# Mutating a minibinder against a Paracoccaceae Tat pathway signal sequence domain protein

The target is a Tat pathway signal sequence domain protein from Paracoccaceae.

Target sequence: MVRTSLFALVVAGSAAAQDTGGIAVDLNRLDPADNACRLTFVAQNALAPLTALALETVLFDQAGRVAALTLFDFADLPQGSRRVRQFDVAGVACADVAQVLINGVAACTGDSTTPATCAQALRVTGSVDDVEVLQ

Starting binder sequence: SFDEILEAVKDYIENRKSYTKEDAEELEREVEEYAKENADEDEVVEVKFGGGDDGDGPFINIIIRRRPQ

Predicted complex (target, then binder):
Amino acid sequence: MVRTSLFALVVAGSAAAQDTGGIAVDLNRLDPADNACRLTFVAQNALAPLTALALETVLFDQAGRVAALTLFDFADLPQGSRRVRQFDVAGVACADVAQVLINGVAACTGDSTTPATCAQALRVTGSVDDVEVLQ
Amino acid sequence: SFDEILEAVKDYIENRKSYTKEDAEELEREVEEYAKENADEDEVVEVKFGGGDDGDGPFINIIIRRRPQ
């Protein structure tokens, strides 16, 4: 009887060790657009497919006053997808935008998802200098 | 109010695939009329279906801001 001890070193790569089965939303750019400020968001969904995502969003000016209250409709976000969504906020200059608050999840539709569960899974970030993104 | 406007569009946002383009365009007109009638005097309301040039259409983009002054 041959005794062969094979130590299989199973390195479970933590490449999927992002235990963040969540929704990542990054404010990636602000660009001036004819009498508006264009906000570019990059959204990535690690949850089951979403057929709808809409975020109530507040823009604050440099004085801390509400410059706009808006709904950003991200539409559908397939599982594992990355989507770029752009929104023009008319009557707001990009230089006046100091803070962007994700004030709530207005809609979130998918298998076993509700606005409340999506809000818990939502992670917001900002990639624009001098603009703070809050949740 | 913004909350009233959100309730008016919520079905479309949640069930977008059930809407034809014609249904969505009619809803856009109805929401815009509703929003203009229910906005405070110091508010400017803009309702636009569709986001930028890169999105699947139609999207809804609703902006309520105070009039400067």

All structures and outcomes here are computed, and none has been checked by experiment.

## E14F+R65Y

E14, in the binder's first helix, grazes target A52 and T109, while R65, in its second strand, grazes target A67, A90 and G91. The variant is predicted to bind more weakly than the starting design, which remains the parent. No reliable bound structure emerges, so it is unclear which aromatic replacement is responsible.

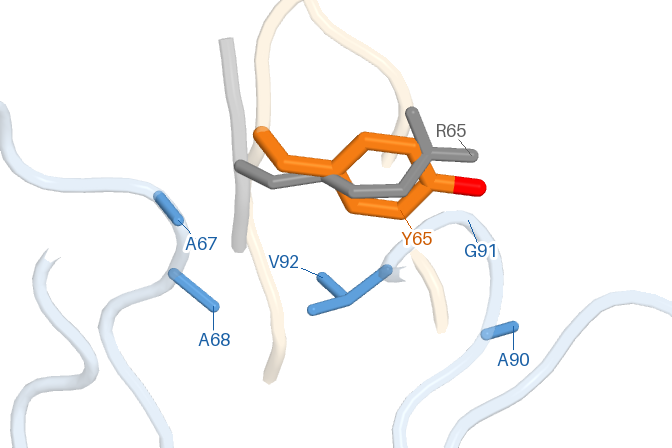
R65Y is overlaid on the parent's pose near target A67, A90 and G91, with the old side chain gray, the new one orange and target residues blue. Here and below, any dashes link polar atoms that lie close in one sampled model; the text goes by what most predictions agree on, which may be fewer bonds.

## E14D+R16K

Both mutations keep their charge but shorten the side chain. Binder E14 only brushes the target, whereas R16, in the same helix, forms a salt bridge with target D73 and rests against A75. The pair is computed to be unfavorable, and the complex cannot be modelled with confidence. Lysine may be a poor substitute for arginine's longer reach and forked hydrogen-bonding head.

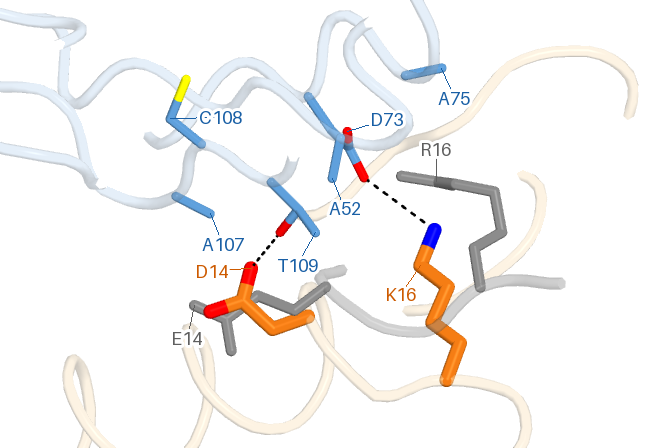
R16K and E14D are shown with target A52, D73, A75 and T109.

## I60V+N61Q+I64V

All three positions lie in the binder's second strand. I60 skims target L71 and D73, N61 hydrogen-bonds to the backbone of target D88, and I64 pairs its backbone with target L69. This variant is predicted to bind more tightly and becomes the parent.

V60 now lies against target D73 and pairs with its backbone. Q61 keeps the D88 bond and also reaches target F87. V64 preserves the L69 pairing, although binder I62 loses a backbone hydrogen bond to target T70. Longer strand pairing and glutamine's extra reach plausibly help, but their contributions cannot be separated.

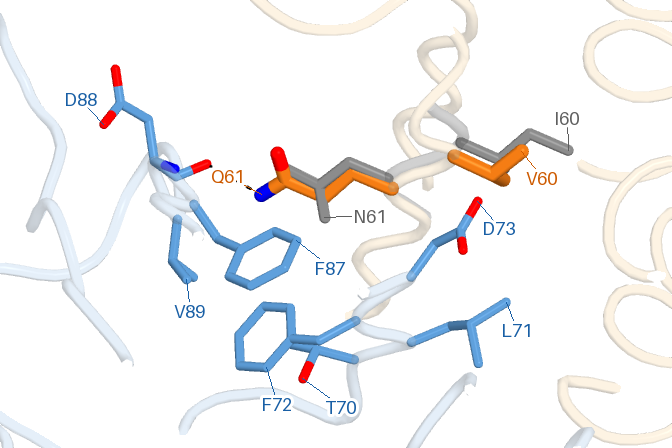
N61Q and I60V appear with target L71, D73, F87 and D88.

## L6I+I63T

Binder L6, in the first helix, contacts target E56 and L71, and I63, in the second strand, contacts target T70 and V89. The mutations are predicted to be strongly advantageous, and both are carried forward into the new parent.

I6 keeps the same partners, while T63 retains only T70, so the contacts do not explain the gain. Threonine's strand-friendly branching and hydroxyl may suit a polar neighbor, or isoleucine may fit better against L71.

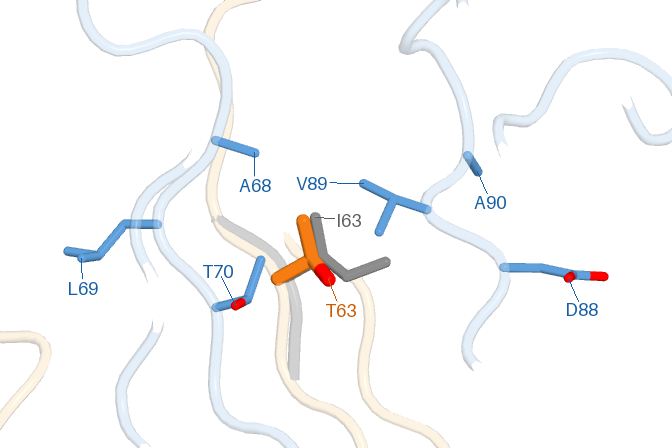
I63T is shown among target A68, T70 and V89.

## F2H+K48R+T63F

F2, at the start of the binder's first helix, lies across target E56, L69, T70 and L71. Binder K48, in the first strand, grazes target D88, and T63 meets target T70. Predicted binding is much weaker, with no dependable placement of the binder. Histidine may be too polar for the leucine patch, or phenylalanine too bulky beside T70.

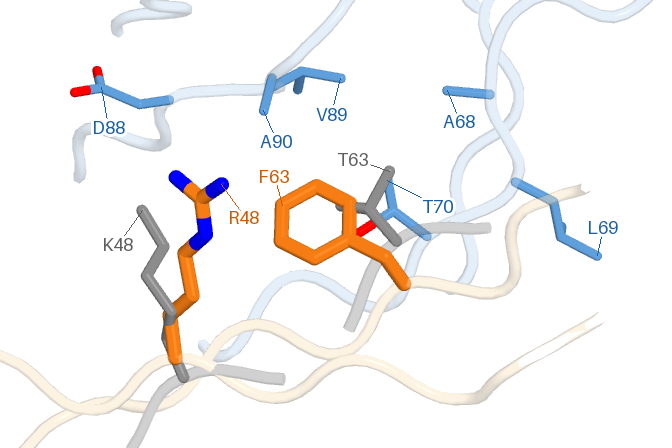
T63F and K48R are drawn with target T70, D88 and V89.

## I6M+F59G+R65M

Binder I6 contacts target E56 and L71, and F59, in the second strand, rests on target A75. Binder R65 now lies along target A68, A90 and G91, hydrogen-bonding to the A90 backbone. This combination is computed to be highly unfavorable.

M6 only skims L71, G59 loses A75, and M65 gives up G91 and the hydrogen bond. Binder F2 also loses most of its contacts. New hydrogen bonds from binder E46, I62 and T63 apparently cannot offset the loosened helix and thinner packing.

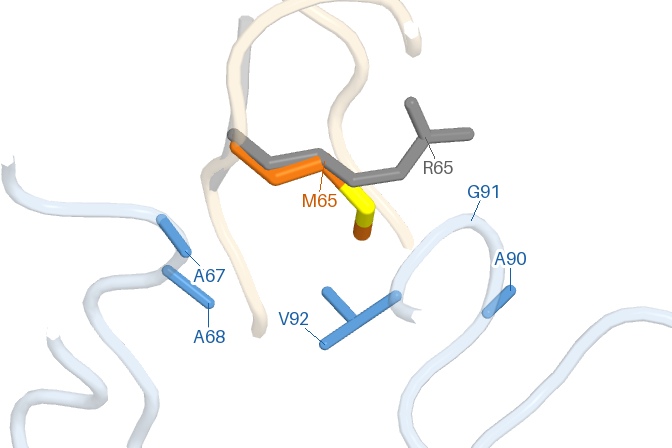
R65M is shown beside target A68, A90 and G91.

## E14M+R16M

In the parent, binder E14 leans on target A107 and R16 forms its salt bridge with target D73. Replacing both with methionine is predicted to be very damaging.

M14 keeps A107 and adds a backbone hydrogen bond to target T109, and binder K48 gains a salt bridge with target D88. However, M16 has no lasting partner, binder I13 leaves D73 and binder F59 leaves target A75. The arginine probably helps hold this end of the interface together.

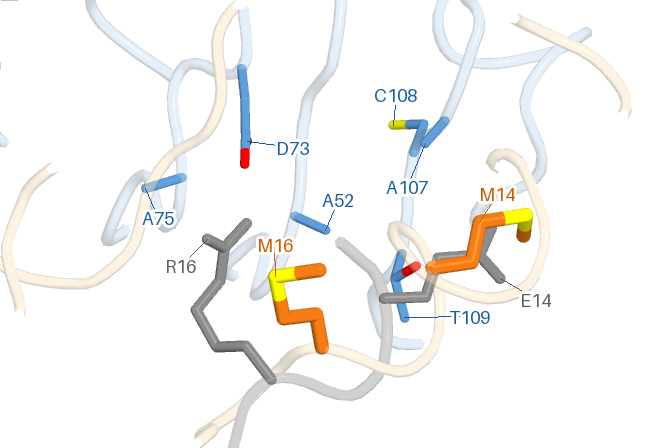
E14M and R16M appear with target D73, A107 and T109.

## F2A+Q61K

Binder F2 covers the patch around target L69 and L71, while Q61 contacts target F72 and F87 and bonds to the D88 backbone. The variant is predicted to bind far more weakly, and its docking is uncertain. Removing the ring likely uncovers the leucines, and lysine would bring a charge next to aromatic side chains.

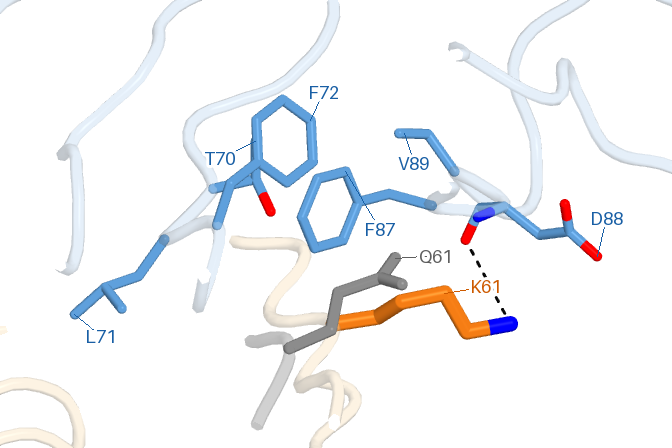
Q61K is shown with target F72, F87 and D88.

## F59L+V60F+R66Q

Along the binder's second strand, F59 touches target A75, V60 lies against and pairs with target D73, and R66 brushes target A67. Together the mutations are computed to be strongly unfavorable.

L59 reaches both D73 and A75. F60 keeps the backbone bonds but loses the packing against D73, and Q66 makes no persistent contact. Binder D56 also approaches target D76. Poor accommodation of the ring and repulsion between these aspartates may both contribute.

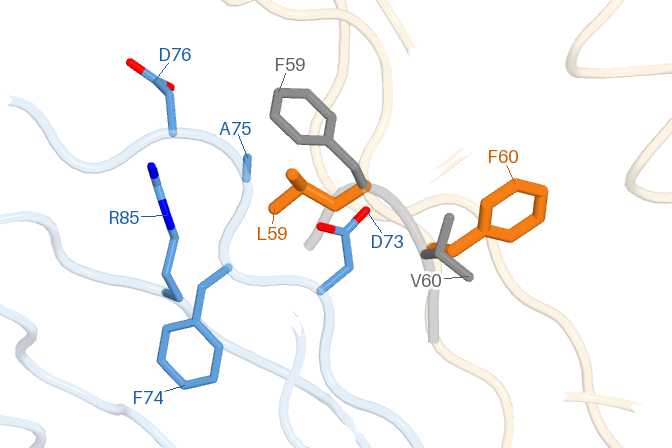
V60F and F59L are drawn near target D73, A75 and D76.

## K48S+G55A+R65Y

Binder K48 and the loop residue G55 make only glancing contact with target D88 and R85, respectively. Binder R65 lies along target A68, A90 and G91, bonding to the A90 backbone. The changes are predicted to be tolerated, with no clear difference, so the parent is kept.

S48 and A55 have no stable partners, and Y65 retains A90 and G91 without the hydrogen bond. Binder F59 picks up target D73, while binder D56 nears target D76. The lost contacts seem dispensable, including arginine's hydrogen bond.

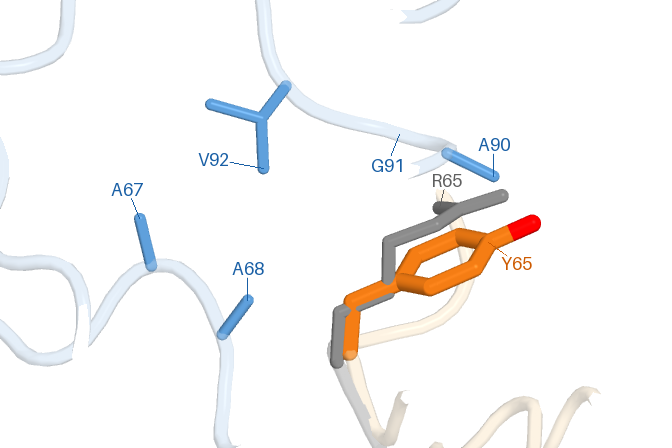
R65Y is shown next to target A68, A90 and G91.

## K48E+V60T

Binder K48 sits at the edge of target D88, and V60 lies against target D73 while pairing with its backbone. Weaker binding is predicted for this variant.

T60 keeps the pairing and packing and can hydrogen-bond to D73, while E48 makes no sustained contact, so the contacts offer little explanation. A negative charge near D88, or a polar group replacing a valine methyl, could carry a cost.

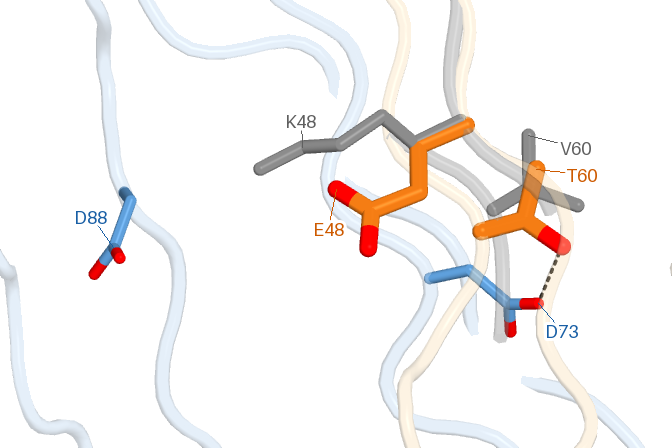
V60T and K48E appear with target D73 and D88.

## I13M+I62L

I13, in the binder's first helix, contacts target A54 and D73. Binder I62 pairs its backbone with target L71 and also lies against it. These conservative mutations are predicted to be severely damaging.

Local contacts survive, and M13 even adds L71, but binder F2 loses target E56, L69 and T70. The differently shaped side chains may shift the helix enough to unseat its first turn.

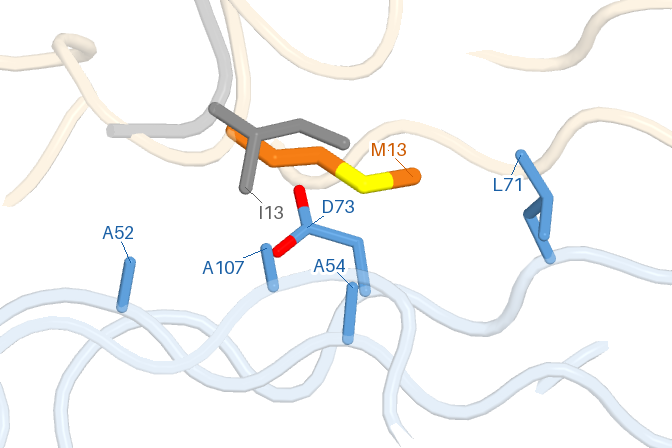
I13M is shown among target A54, L71 and D73.

## F2W+K10M+I13V

Along the binder's first helix, F2 covers the patch around target L69, K10 grazes target A106, and I13 meets target A54 and D73. The variant is computed to be much less favorable than the parent.

M10 gains packing against target A106 and A107, but W2 finds no stable contact, V13 loses A54, and binder I6 leaves target E56 and L71. Tryptophan may be too large to seat, and valine too short to reach A54.

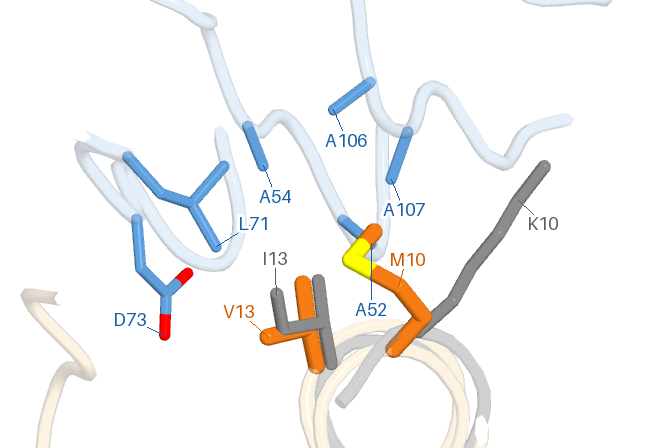
I13V and K10M are drawn with target A54, D73, A106 and A107.

## I13E+Q61M

Binder I13 sits against target A54 and D73, and Q61 spans target F72, F87 and the D88 backbone. Predicted binding falls sharply, and no trustworthy complex is obtained. Glutamate would place a negative charge beside D73, while methionine lacks the amide that can donate a hydrogen bond to D88.

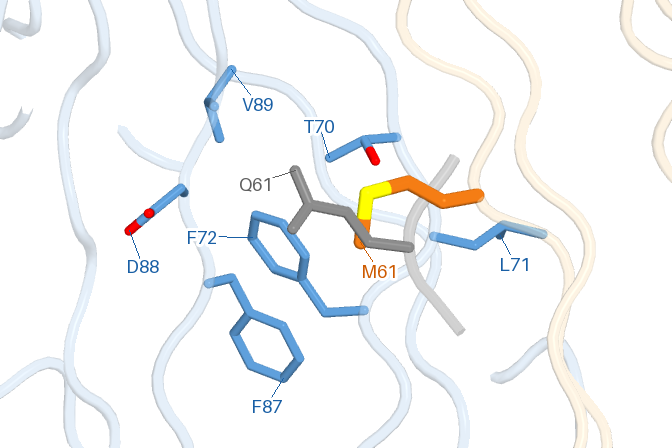
Q61M is shown near target F72, F87 and D88.

## I6V+K10Y

Binder I6 touches target E56 and L71, while K10, a helical turn away, skims target A106. The pair is predicted to weaken binding greatly.

V6 keeps only L71. Y10 reaches L71 and hydrogen-bonds to target D73, but binder I13 loses target A54 and D73, and binder E14 loses target A107. The tyrosine may wedge the helix away from the surface.

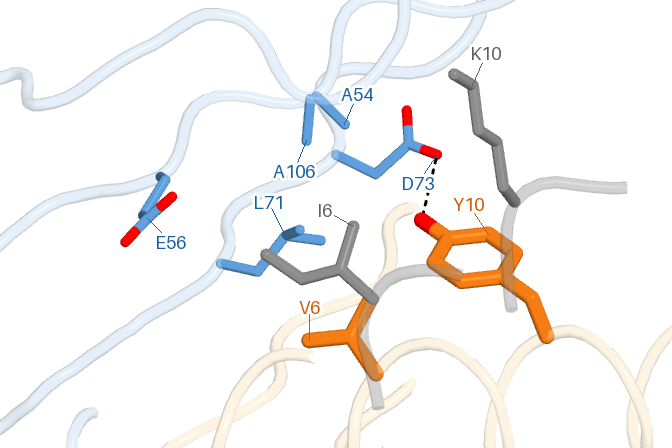
I6V and K10Y appear with target E56, L71, D73 and A106.

## V9N+K48E+V64P

V9, in the binder's first helix, brushes target L71, binder K48 brushes target D88, and binder V64 pairs with the target L69 backbone. The set is computed to be very unfavorable, leaving the binding mode unresolved. Proline is the leading suspect because it lacks a backbone NH and disrupts strand pairing, although it is not tested alone.

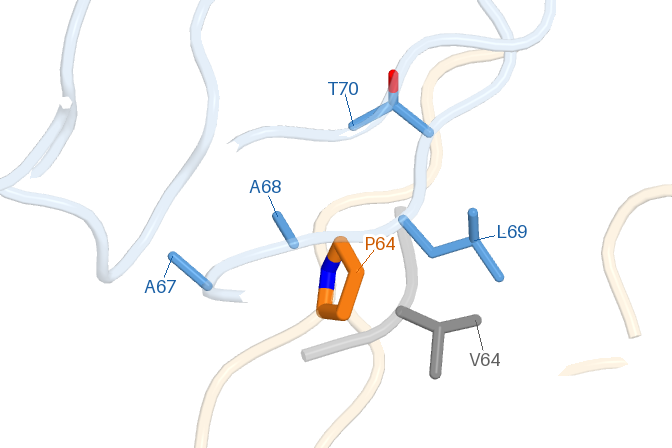
V64P is overlaid on the parent's pose beside target A68, L69 and T70.

## I6Q+R16K+Q61N

Binder I6 contacts target E56 and L71, R16 bridges to target D73, and Q61 meets target F72, F87 and D88. This variant is predicted to bind much more weakly.

N61 keeps glutamine's contacts and adds a hydrogen bond to target T70. In contrast, Q6 loses E56 and K16 fails to hold D73. The helix mutations are therefore the likelier cause, and positive charge alone seems insufficient at position 16.

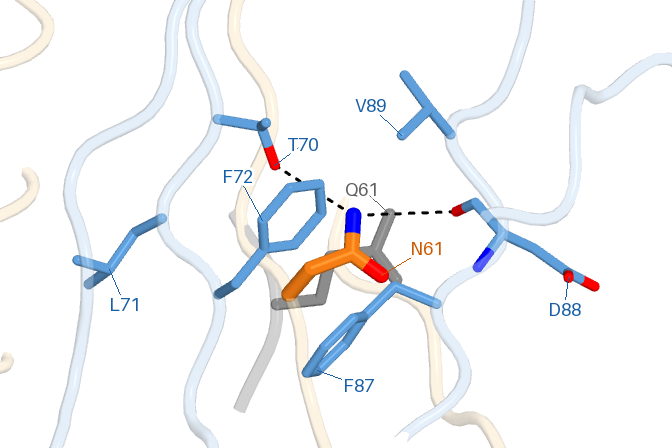
Q61N is shown with target T70, F72, F87 and D88.

## I6R+I13A+V60A

Binder I6 rests on target E56 and L71, I13 on target A54 and D73, and V60 on D73. The mutations are predicted to be highly damaging.

R6 forms a salt bridge with E56, and A60 keeps valine's contacts. Binder V9 and K10 gain packing, but A13 only grazes the surface and binder F2 loses target E56 and T70. The new charge pair probably cannot compensate for a poorly seated helix.

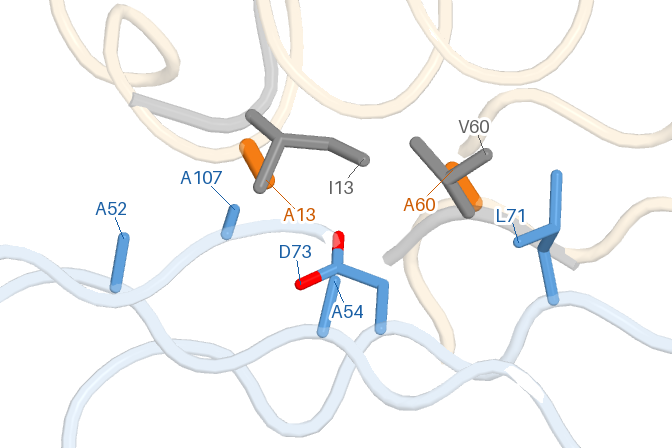
V60A and I13A are drawn among target A54, L71 and D73.

## F59I+V60N

Binder F59 rests on target A75, and V60 hydrogen-bonds through its backbone to target D73. The computed effect is strongly unfavorable.

I59 trades A75 for target R85 and F87, while N60 stays paired with D73 but loses part of the hydrogen bonding. Asparagine favors strands less than valine does, so this end of the strand may be less well ordered.

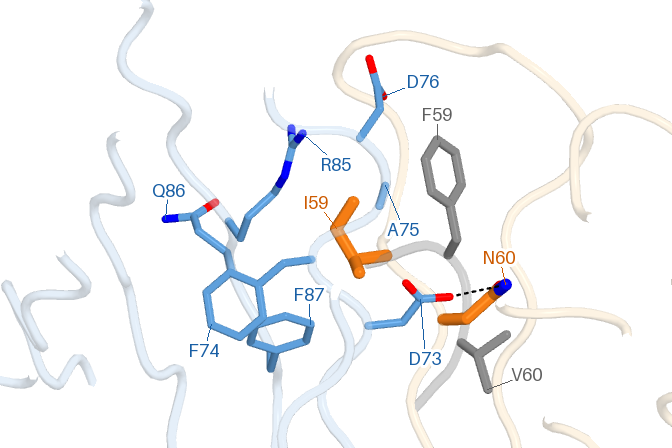
V60N and F59I appear with target D73, A75, R85 and F87.

## The final design: L6I+I60V+N61Q+I63T+I64V

The best design combines I60V+N61Q+I64V with L6I+I63T. It is predicted to bind far more tightly than the starting design, and its interface is modelled with confidence.

Final binder sequence: SFDEIIEAVKDYIENRKSYTKEDAEELEREVEEYAKENADEDEVVEVKFGGGDDGDGPFVQITVRRRPQ

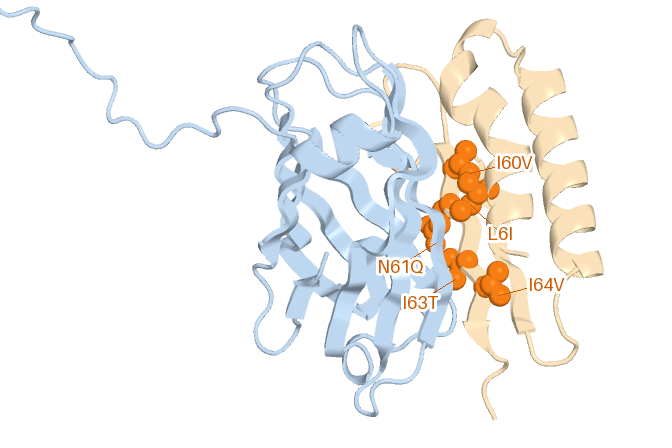
The whole final complex is shown with the target pale blue, the binder pale orange and side chains that differ from the start as orange spheres.

## What this target wants from a binder

The predictions favor a strand that extends the target's sheet, with binder positions 60, 62 and 64 pairing with target D73, L71 and L69. Branched V60, I62 and V64 suit this role. Between them, the favored residues are an amide at 61, reaching target F87 and the D88 backbone, and a compact threonine at 63, beside target T70. Binder F59 covers target A75.

The accompanying helix appears to need closely fitted hydrophobic side chains: F2 over target L69 and L71, I6 against L71, and I13 against A54. Arginine at binder position 16 holds a salt bridge to target D73 that lysine and methionine do not. Binder positions 48, 55 and 65 look more permissive.

The predictions argue against resizing the helix anchors or making them polar, placing acids near target aspartates, and putting proline in the pairing strand or bulky rings at 60 or 63. They also disfavor extra contacts that come with displacement of F2 or I13. Because every variant combines mutations, these preferences for individual positions remain inferences.